User: The target is a transposase from Pseudomonadota.

Target sequence: MIRIDVIWLATEPMDMRAGTDTALARVVAVFGAAKPHCAYLFANRRANRMKVLVHDGVGIWLAARRLNQGKFHWPGAHRGHEVELHAEQLQALVLGLPWQRVGANGAITLL

Starting minibinder: DSLEIEIGRRERGSRESYRRVLSFFYEIIMAAAEQGRFPPVHQRIRGDDEELARELERLFQRMAELAERGRVEEARRFYREEILRFLSQ

Modelled complex:
Amino acid sequence: MIRIDVIWLATEPMDMRAGTDTALARVVAVFGAAKPHCAYLFANRRANRMKVLVHDGVGIWLAARRLNQGKFHWPGAHRGHEVELHAEQLQALVLGLPWQRVGANGAITLL
Amino acid sequence: DSLEIEIGRRERGSRESYRRVLSFFYEIIMAAAEQGRFPPVHQRIRGDDEELARELERLFQRMAELAERGRVEEARRFYREEILRFLSQ
Repeated sequence: MIRIDVIWLATEPMDMRAGTDTALARVVAVFGAAKPHCAYLFANRRANRMKVLVHDGVGIWLAARRLNQGKFHWPGAHRGHEVELHAEQLQALVLGLPWQRVGANGAITLL
Repeated sequence: DSLEIEIGRRERGSRESYRRVLSFFYEIIMAAAEQGRFPPVHQRIRGDDEELARELERLFQRMAELAERGRVEEARRFYREEILRFLSQ
């Protein structure tokens, strides 16, 4: 099992045709470095495609996800250039669900 | 909906690199399935070894289908007994 200590989201759009090298260069440009055990999230302007770049301590890998309907709930630039996520927030985001209400300790109350 | 996985240029589709990547997505899929929120997805796995990537794609898709149907413990067992064993060969 890989360890991910920190999950970062970039609020500025990225071209989803980027491969691993281009995505890595974008991580360095936005966050200063691709640090071990960190995940870095990007979306296109329409927020119907996203990418995750992960440094797992040994290597770099890239995953891409697309939604046929709806969009990922990407925060706007007014939230700053970068936003930190908890693991449960990442899970909700990747599924195309609202994630901001997901608590740090998984405290999603019944509605 | 789709999920595509690509290994970085310095790590070319080794079984160990796939094991690390797939363990990450396995945890997301199982957590979502336990909450009844796993949507259907088409999953693709890419790498230099096309036969390895194709078999992993097939196995991972079967696990995801079990999870989608609410058969979570069966999906966990399939991951341990089929996918991890395949990757350890």

All structures and binding effects here are computed estimates, untested by experiment.

In the binder, loop residue R9 forms a salt bridge with target D21, and F24 in helix 1 rests against target I2, I4, W61 and L90. How would R9L/F24V fare against the starting design, our first reference?

Advisor: Likely far worse. No reliable binding arrangement emerges. Valine probably underfills the ring's hydrophobic site, and leucine cannot keep the salt bridge, but their effects cannot be separated.

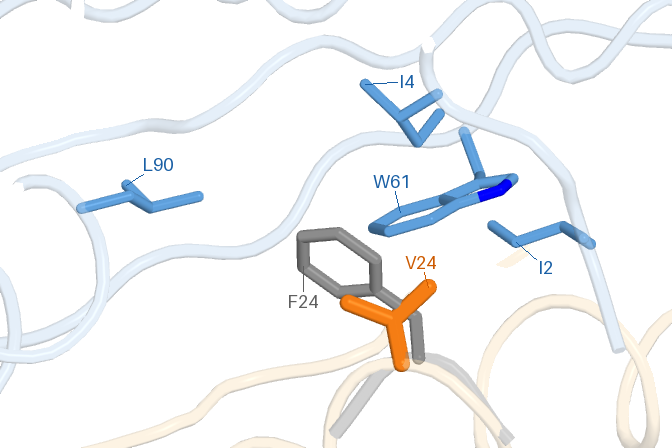
F24V overlaid on the reference pose, with the old side chain gray, the new one orange, and target I2, I4, W61 and L90 blue. These views use one predicted model apiece and draw its polar contacts as dashes; the text goes by what most predictions agree on, which may be fewer bonds.

User: Binder V21, in helix 1, leans on target W61. Is V21N predicted to be the better binder?

Advisor: No, it is predicted to be far worse, with no dependable placement on the target. A polar amide probably suits this spot beside the tryptophan ring poorly, since burying it costs hydrogen bonds to water.

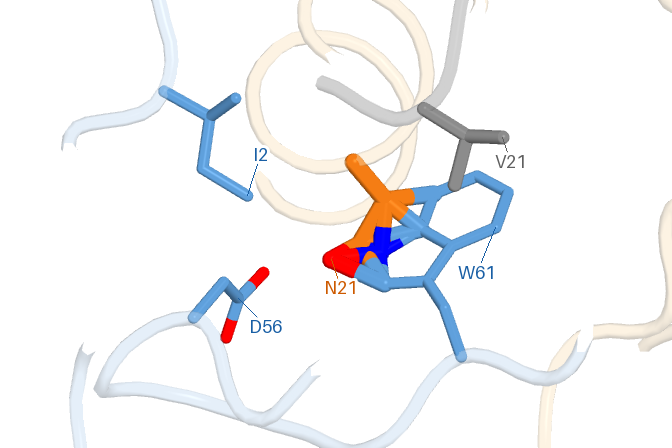
V21N, with target I2, D56 and W61.

User: Binder R20, in helix 1, lies against target I2, D56 and V58 and forms a salt bridge with that aspartate. Which way does affinity move with R20D?

Advisor: Downward, by prediction, and the new contacts are uncertain. Aspartate likely turns attraction to target D56 into repulsion and is too short to cover the hydrophobic neighbors.

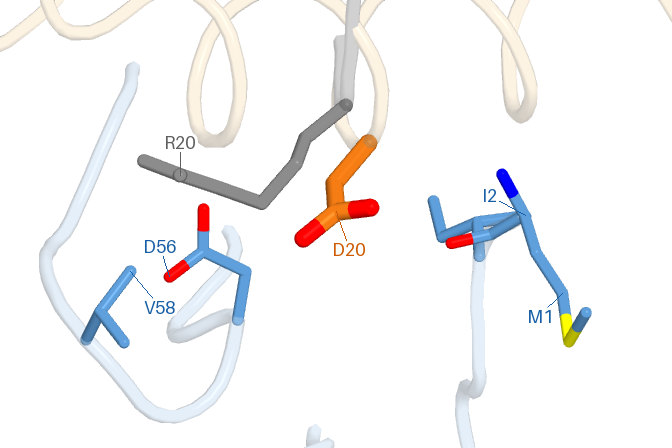
R20D, with target M1, I2, D56 and V58.

User: Binder loop residue G8 shares a backbone hydrogen bond with target I60, and A31 in helix 1 grazes target Q91. True or false: G8E/A31E and the reference bind about equally?

Advisor: False; the variant is expected to bind worse, and its position is unresolved. Either added charge may be awkward near this largely hydrophobic surface.

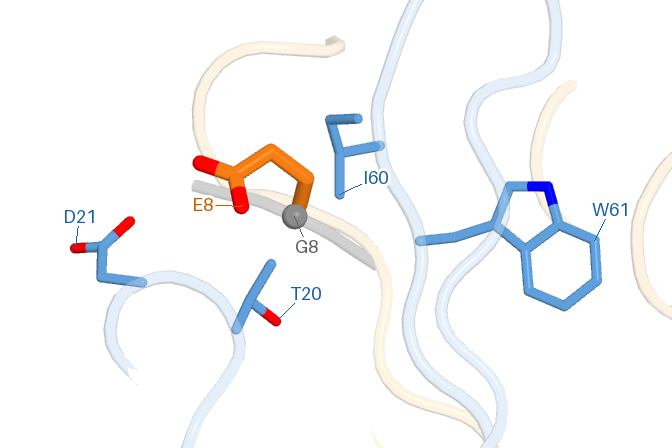
G8E, with target T20, D21, I60 and W61.

User: How would G8P/V21P fare, replacing the binder glycine that bonds to target I60 and the valine that touches target W61?

Advisor: Likely better, so it becomes the reference. Both prolines contact target W61, and binder P8 also meets target T20. Binder R37 gains contact with target L111, while binder R9 loses its salt bridge. The rings may offer compact nonpolar surfaces and stiffen the backbone, though neither can be credited alone.

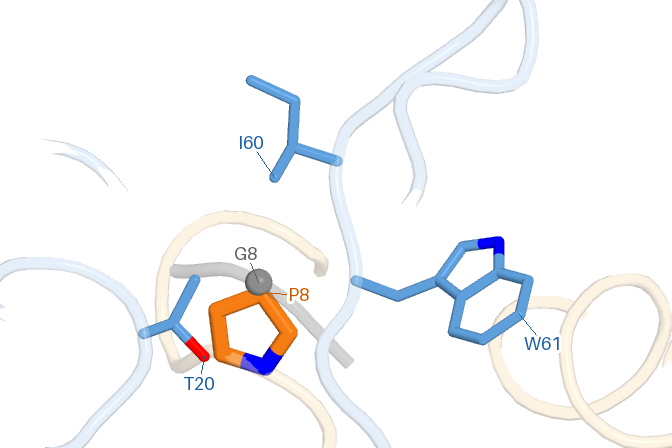
G8P, with target T20, I60 and W61.

User: Binder I5, in strand 1, only brushes target L62 and A63. Is I5L predicted to bind better?

Advisor: Yes, it is predicted better and joins the reference. The leucine reaches target W61, perhaps because it branches farther from the backbone. Binder D1 gains a salt bridge with target R65, binder I28 meets target V94, and binder F24 trades target I4 for A63. Binder F25 and P39 lose contact with target A63 and L95, respectively.

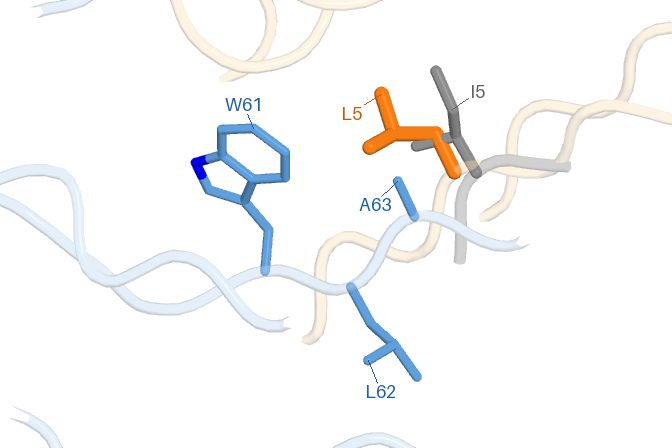
I5L, with target W61, L62 and A63.

User: Binder E4 and E6, in strand 1, pair with the backbone of target A64 and L62, and E6 also hydrogen-bonds to target T20. Binder R20 contacts target I2, D56 and V58. Where does affinity go with E4F/E6I/R20L?

Advisor: Sharply downward in the prediction, with no convincing complex. Backbone pairing does not itself require glutamate, so lost polar side-chain interactions or poorly fitting hydrophobic groups may be responsible.

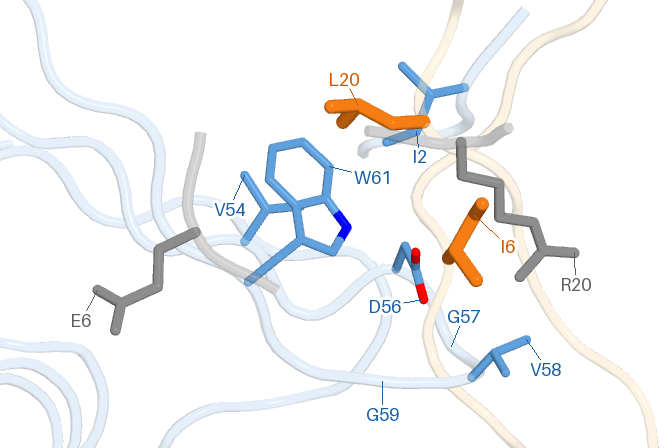
E6I and R20L overlaid on the reference pose, with target I2, V54, D56, G57, V58, G59 and W61.

User: Binder S2, in strand 1, pairs with the backbone of target R66, and binder P21 sits against target W61. True or false: S2E/P21V binds about as well as the reference?

Advisor: False; modeled binding is far worse, and the contacts are uncertain. Valine served at binder position 21 in the starting design, so either the glutamate disturbs the strand or the proline matters in this newer setting.

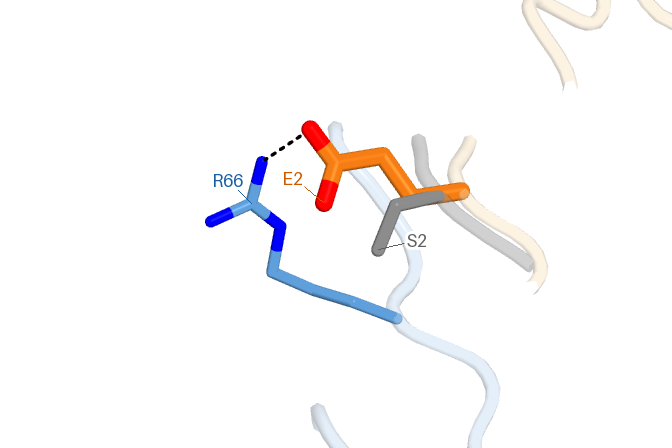
S2E, with target R66.

User: Binder R20 hydrogen-bonds to the backbone of target D56, and A32 in helix 1 skims target L95. How would R20D/A32L compare with the reference?

Advisor: Likely far worse, with no settled placement. R20D was already unfavorable alone, making charge repulsion a plausible cause; the leucine's own effect cannot be read from this pair.

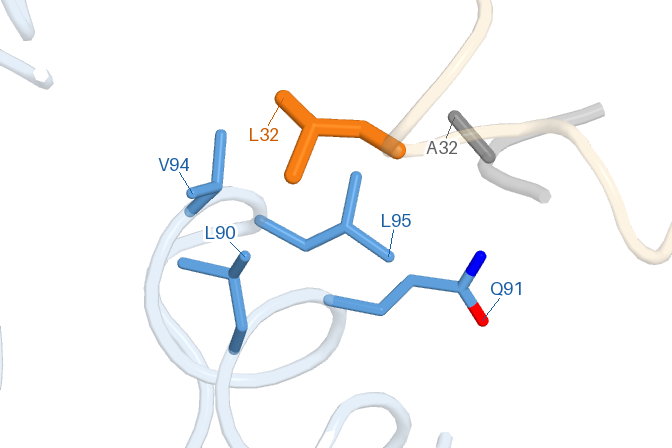
A32L overlaid on the reference pose, with target L90, Q91, V94 and L95.

User: Binder R20 spans target I2, D56 and V58, while E27 in helix 1 hydrogen-bonds to the backbone of target M1. Is R20H/E27F predicted to be the better binder?

Advisor: No, predicted far worse, without a trustworthy interface. Histidine lacks arginine's reach and is mostly uncharged, and the phenylalanine ring cannot replace a polar group. Either loss could loosen the helix from the target.

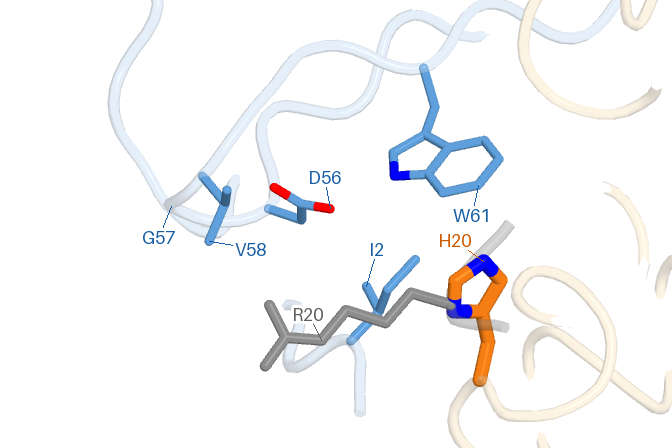
R20H, with target I2, D56, G57, V58 and W61.

User: Binder S2 pairs with target R66, binder P21 touches target W61, and binder F24 covers target W61 and A63. Which way does S2A/P21W/F24Q move affinity?

Advisor: Predicted affinity falls steeply, and no clear arrangement emerges. Tryptophan may crowd the space that proline occupies, while glutamine puts a polar group into a hydrophobic patch. The alanine's share is unknown.

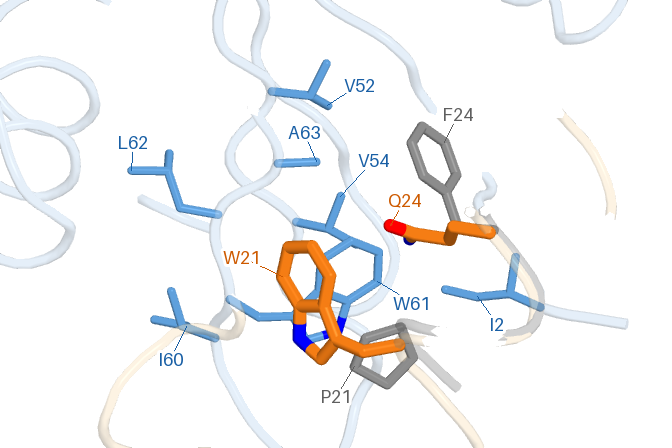
F24Q and P21W overlaid on the reference pose, with target I2, V52, V54, I60, W61, L62 and A63.

User: Binder L5 rests on target W61, and binder E27 bonds to target M1. True or false: L5W/E27L binds about like the reference?

Advisor: False; it is computed to bind far worse, and its placement is doubtful. Tryptophan may be too bulky beside the paired strands, and leucine removes the polar side chain near target M1.

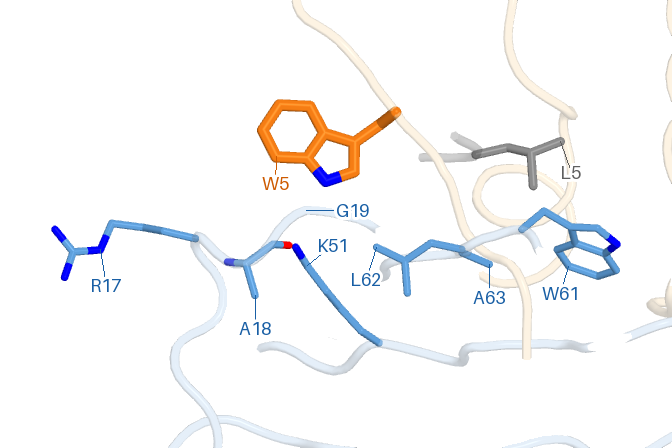
L5W overlaid on the reference pose, with target R17, A18, G19, K51, W61, L62 and A63.

User: Binder A31 now contacts target Q91, while binder A32 scarcely reaches target L95. Were the binder to carry A31L/A32L, how would it fare?

Advisor: Likely far better, and both substitutions enter the reference. Binder L31 lies against target Q91 and L95, and binder L32 against target R65. Elsewhere, binder R10 gains a salt bridge with target D56, binder F24 and Q35 meet target I4 and L95 respectively, and binder R37 lets go of target L111.

The leucines probably fill space that the alanines leave open; even glutamine and arginine have nonpolar stems to lean on. This also suggests that R20D was the main liability in R20D/A32L, although neither leucine is tested alone.

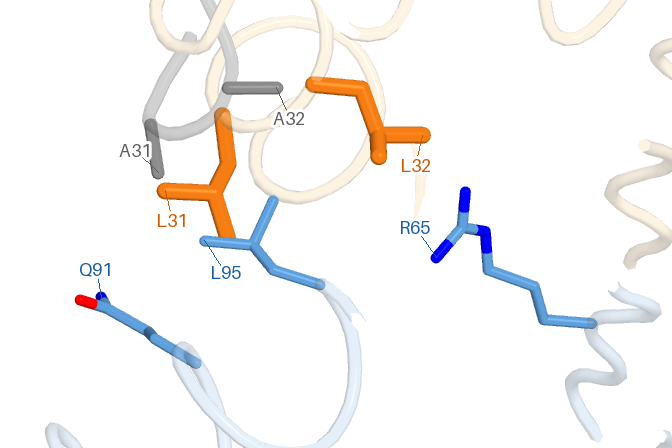
A31L and A32L, with target R65, Q91 and L95.

User: Binder P21 contacts target W61, and Q35 in helix 1 contacts target L95. Is P21I/Q35R predicted to bind better?

Advisor: No, predicted far worse, with no well-defined complex. Replacing this proline again accompanies a loss, hinting that its shape matters, but a long, charged arginine beside target L95 could also be responsible.

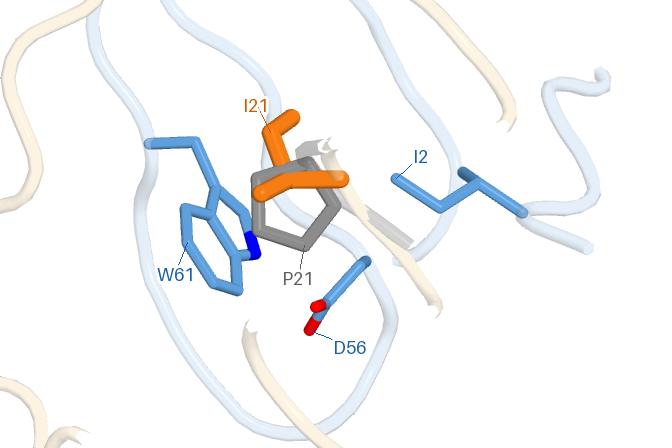
P21I, with target I2, D56 and W61.

User: Binder E4 and E6 still pair with target A64 and L62, with E6 also bonding to target T20. Which direction does affinity take with E4V/E6V?

Advisor: Far downward, as modeled, leaving the contacts uncertain. Valine generally favors strands, so that preference seems insufficient here. The glutamates may matter for their charge or for the bond to target T20.

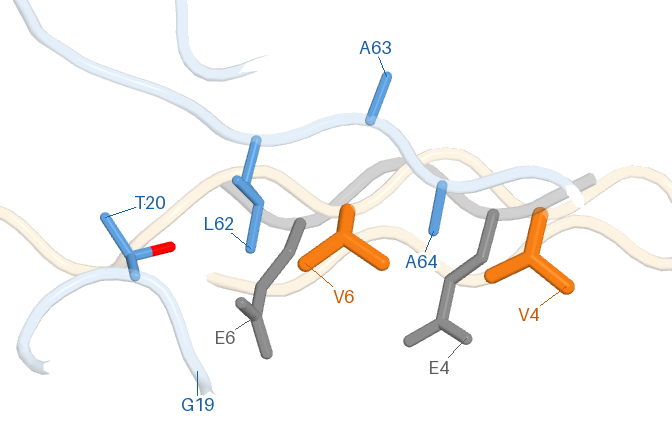
E6V and E4V overlaid on the reference pose, with target G19, T20, L62, A63 and A64.

User: The binder's terminal D1 forms a salt bridge with target R65, touches target L67 and hydrogen-bonds to target N68. Binder S23, in helix 1, grazes target M1 and I2, and binder loop residue R37 grazes target L95 and L97. True or false: D1A/S23P/R37W leaves binding about the same?

Advisor: False; expected binding is far worse, with no reliable placement. Alanine gives up the salt bridge, and a proline this far into the helix may distort it. The tryptophan's role is unclear.

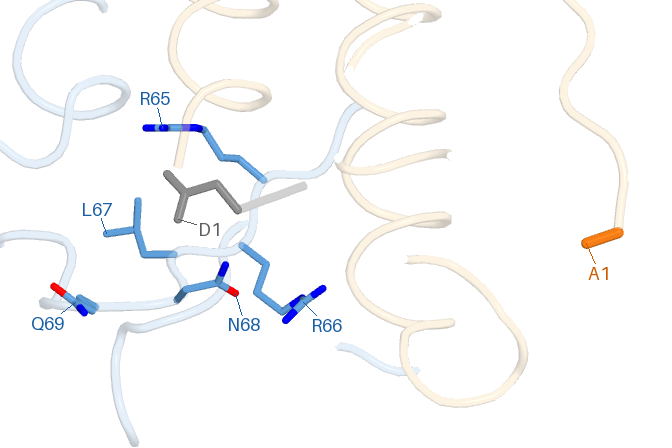
D1A overlaid on the reference pose, with target R65, R66, L67, N68 and Q69.

User: Binder Q35 leans on target L95, whereas binder G47 in strand 2 and E65 in helix 2 make no lasting target contact. How would Q35S/G47A/E65R fare?

Advisor: Likely better, making it the reference. Binder S35 only brushes target L95, and binder A47 and R65 still lack steady contact with the target. The contacts do not explain the gain; an effect on the binder's own fold is possible.

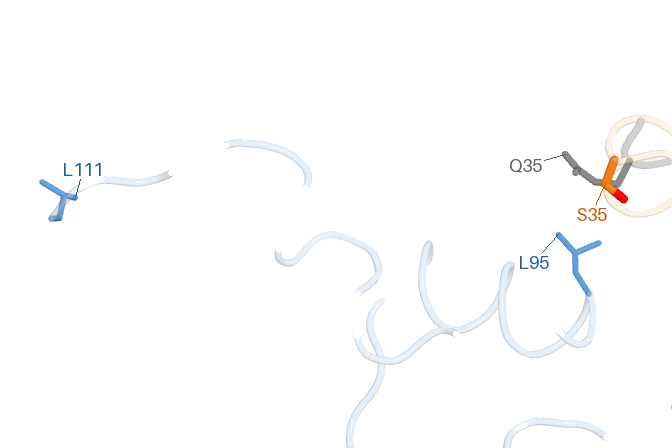
Q35S, with target L95 and L111.

User: Binder F24 nestles among target I4, W61 and A63, and binder L31 meets target Q91 and L95. Is F24I/L31F predicted to be the better binder?

Advisor: No, predicted far worse, and the interface is unresolved. Both positions stay hydrophobic, so shape probably matters: isoleucine may not fill the ring's site, or phenylalanine may crowd the target helix.

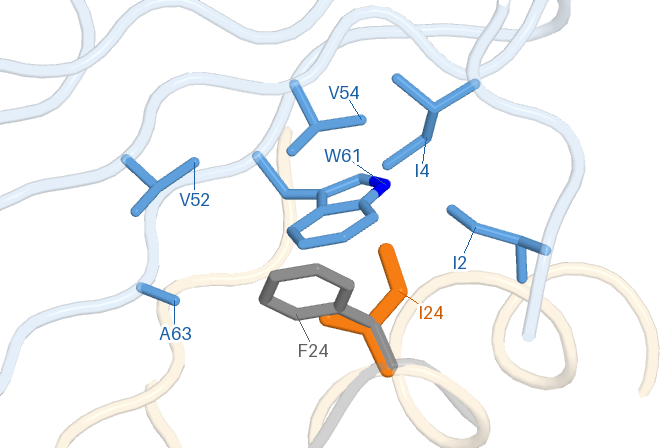
F24I overlaid on the reference pose, with target I2, I4, V52, V54, W61 and A63.

User: Binder S2 and E4 pair with the backbone of target R66 and A64, and L3 between them rests on target R65. Where does affinity move with S2A/L3I/E4N?

Advisor: Steeply downward, by prediction, with no dependable contacts to inspect. Asparagine's weak preference for strands or isoleucine's different branching may upset the pairing, but no single substitution can be blamed.

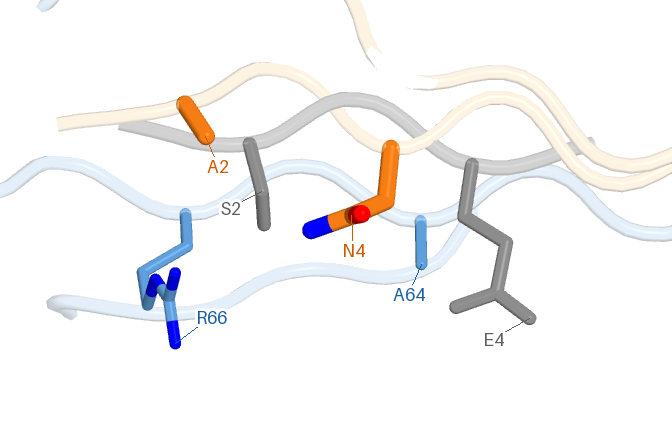
E4N and S2A, with target A64 and R66.

User: Which design is best overall?

Advisor: The one carrying I5L/G8P/V21P/A31L/A32L/Q35S/G47A/E65R, which has a confidently modeled interface and is predicted to bind far better than the start.

Final sequence: DSLELEIPRRERGSRESYRRPLSFFYEIIMLLAESGRFPPVHQRIRADDEELARELERLFQRMARLAERGRVEEARRFYREEILRFLSQ

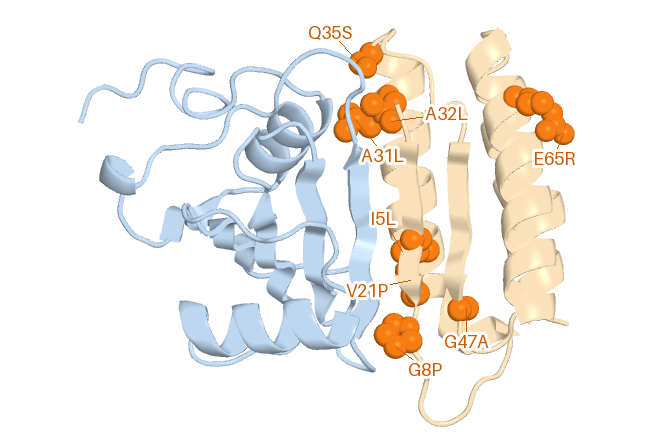
The final complex, with the target pale blue, the binder pale orange, and side chains that differ from the start as orange spheres.

User: What does this target want from a binder?

Advisor: The predictions favor a binder strand whose positions 2, 4 and 6 pair with the backbone of target R66, A64 and L62, retaining serine at 2 and glutamates at 4 and 6. Acidic D1 and nonpolar L3 on the binder engage target R65.

They also favor surrounding target W61 with well-fitted nonpolar side chains: leucine at binder position 5, prolines at 8 and 21, and phenylalanine at 24. Farther along the binder helix, I28, L31 and L32 extend the contact over target V94, Q91, L95 and R65. Arginines at binder positions 10 and 20 suit the area around target D56.

The clearest things to avoid, each tested alone, are aspartate at binder position 20 and asparagine at 21. With less certainty, because the substitutions come in groups, the predictions disfavor replacing binder F24, putting tryptophan at 5 or 21, making the strand's glutamates hydrophobic, and placing proline at 23.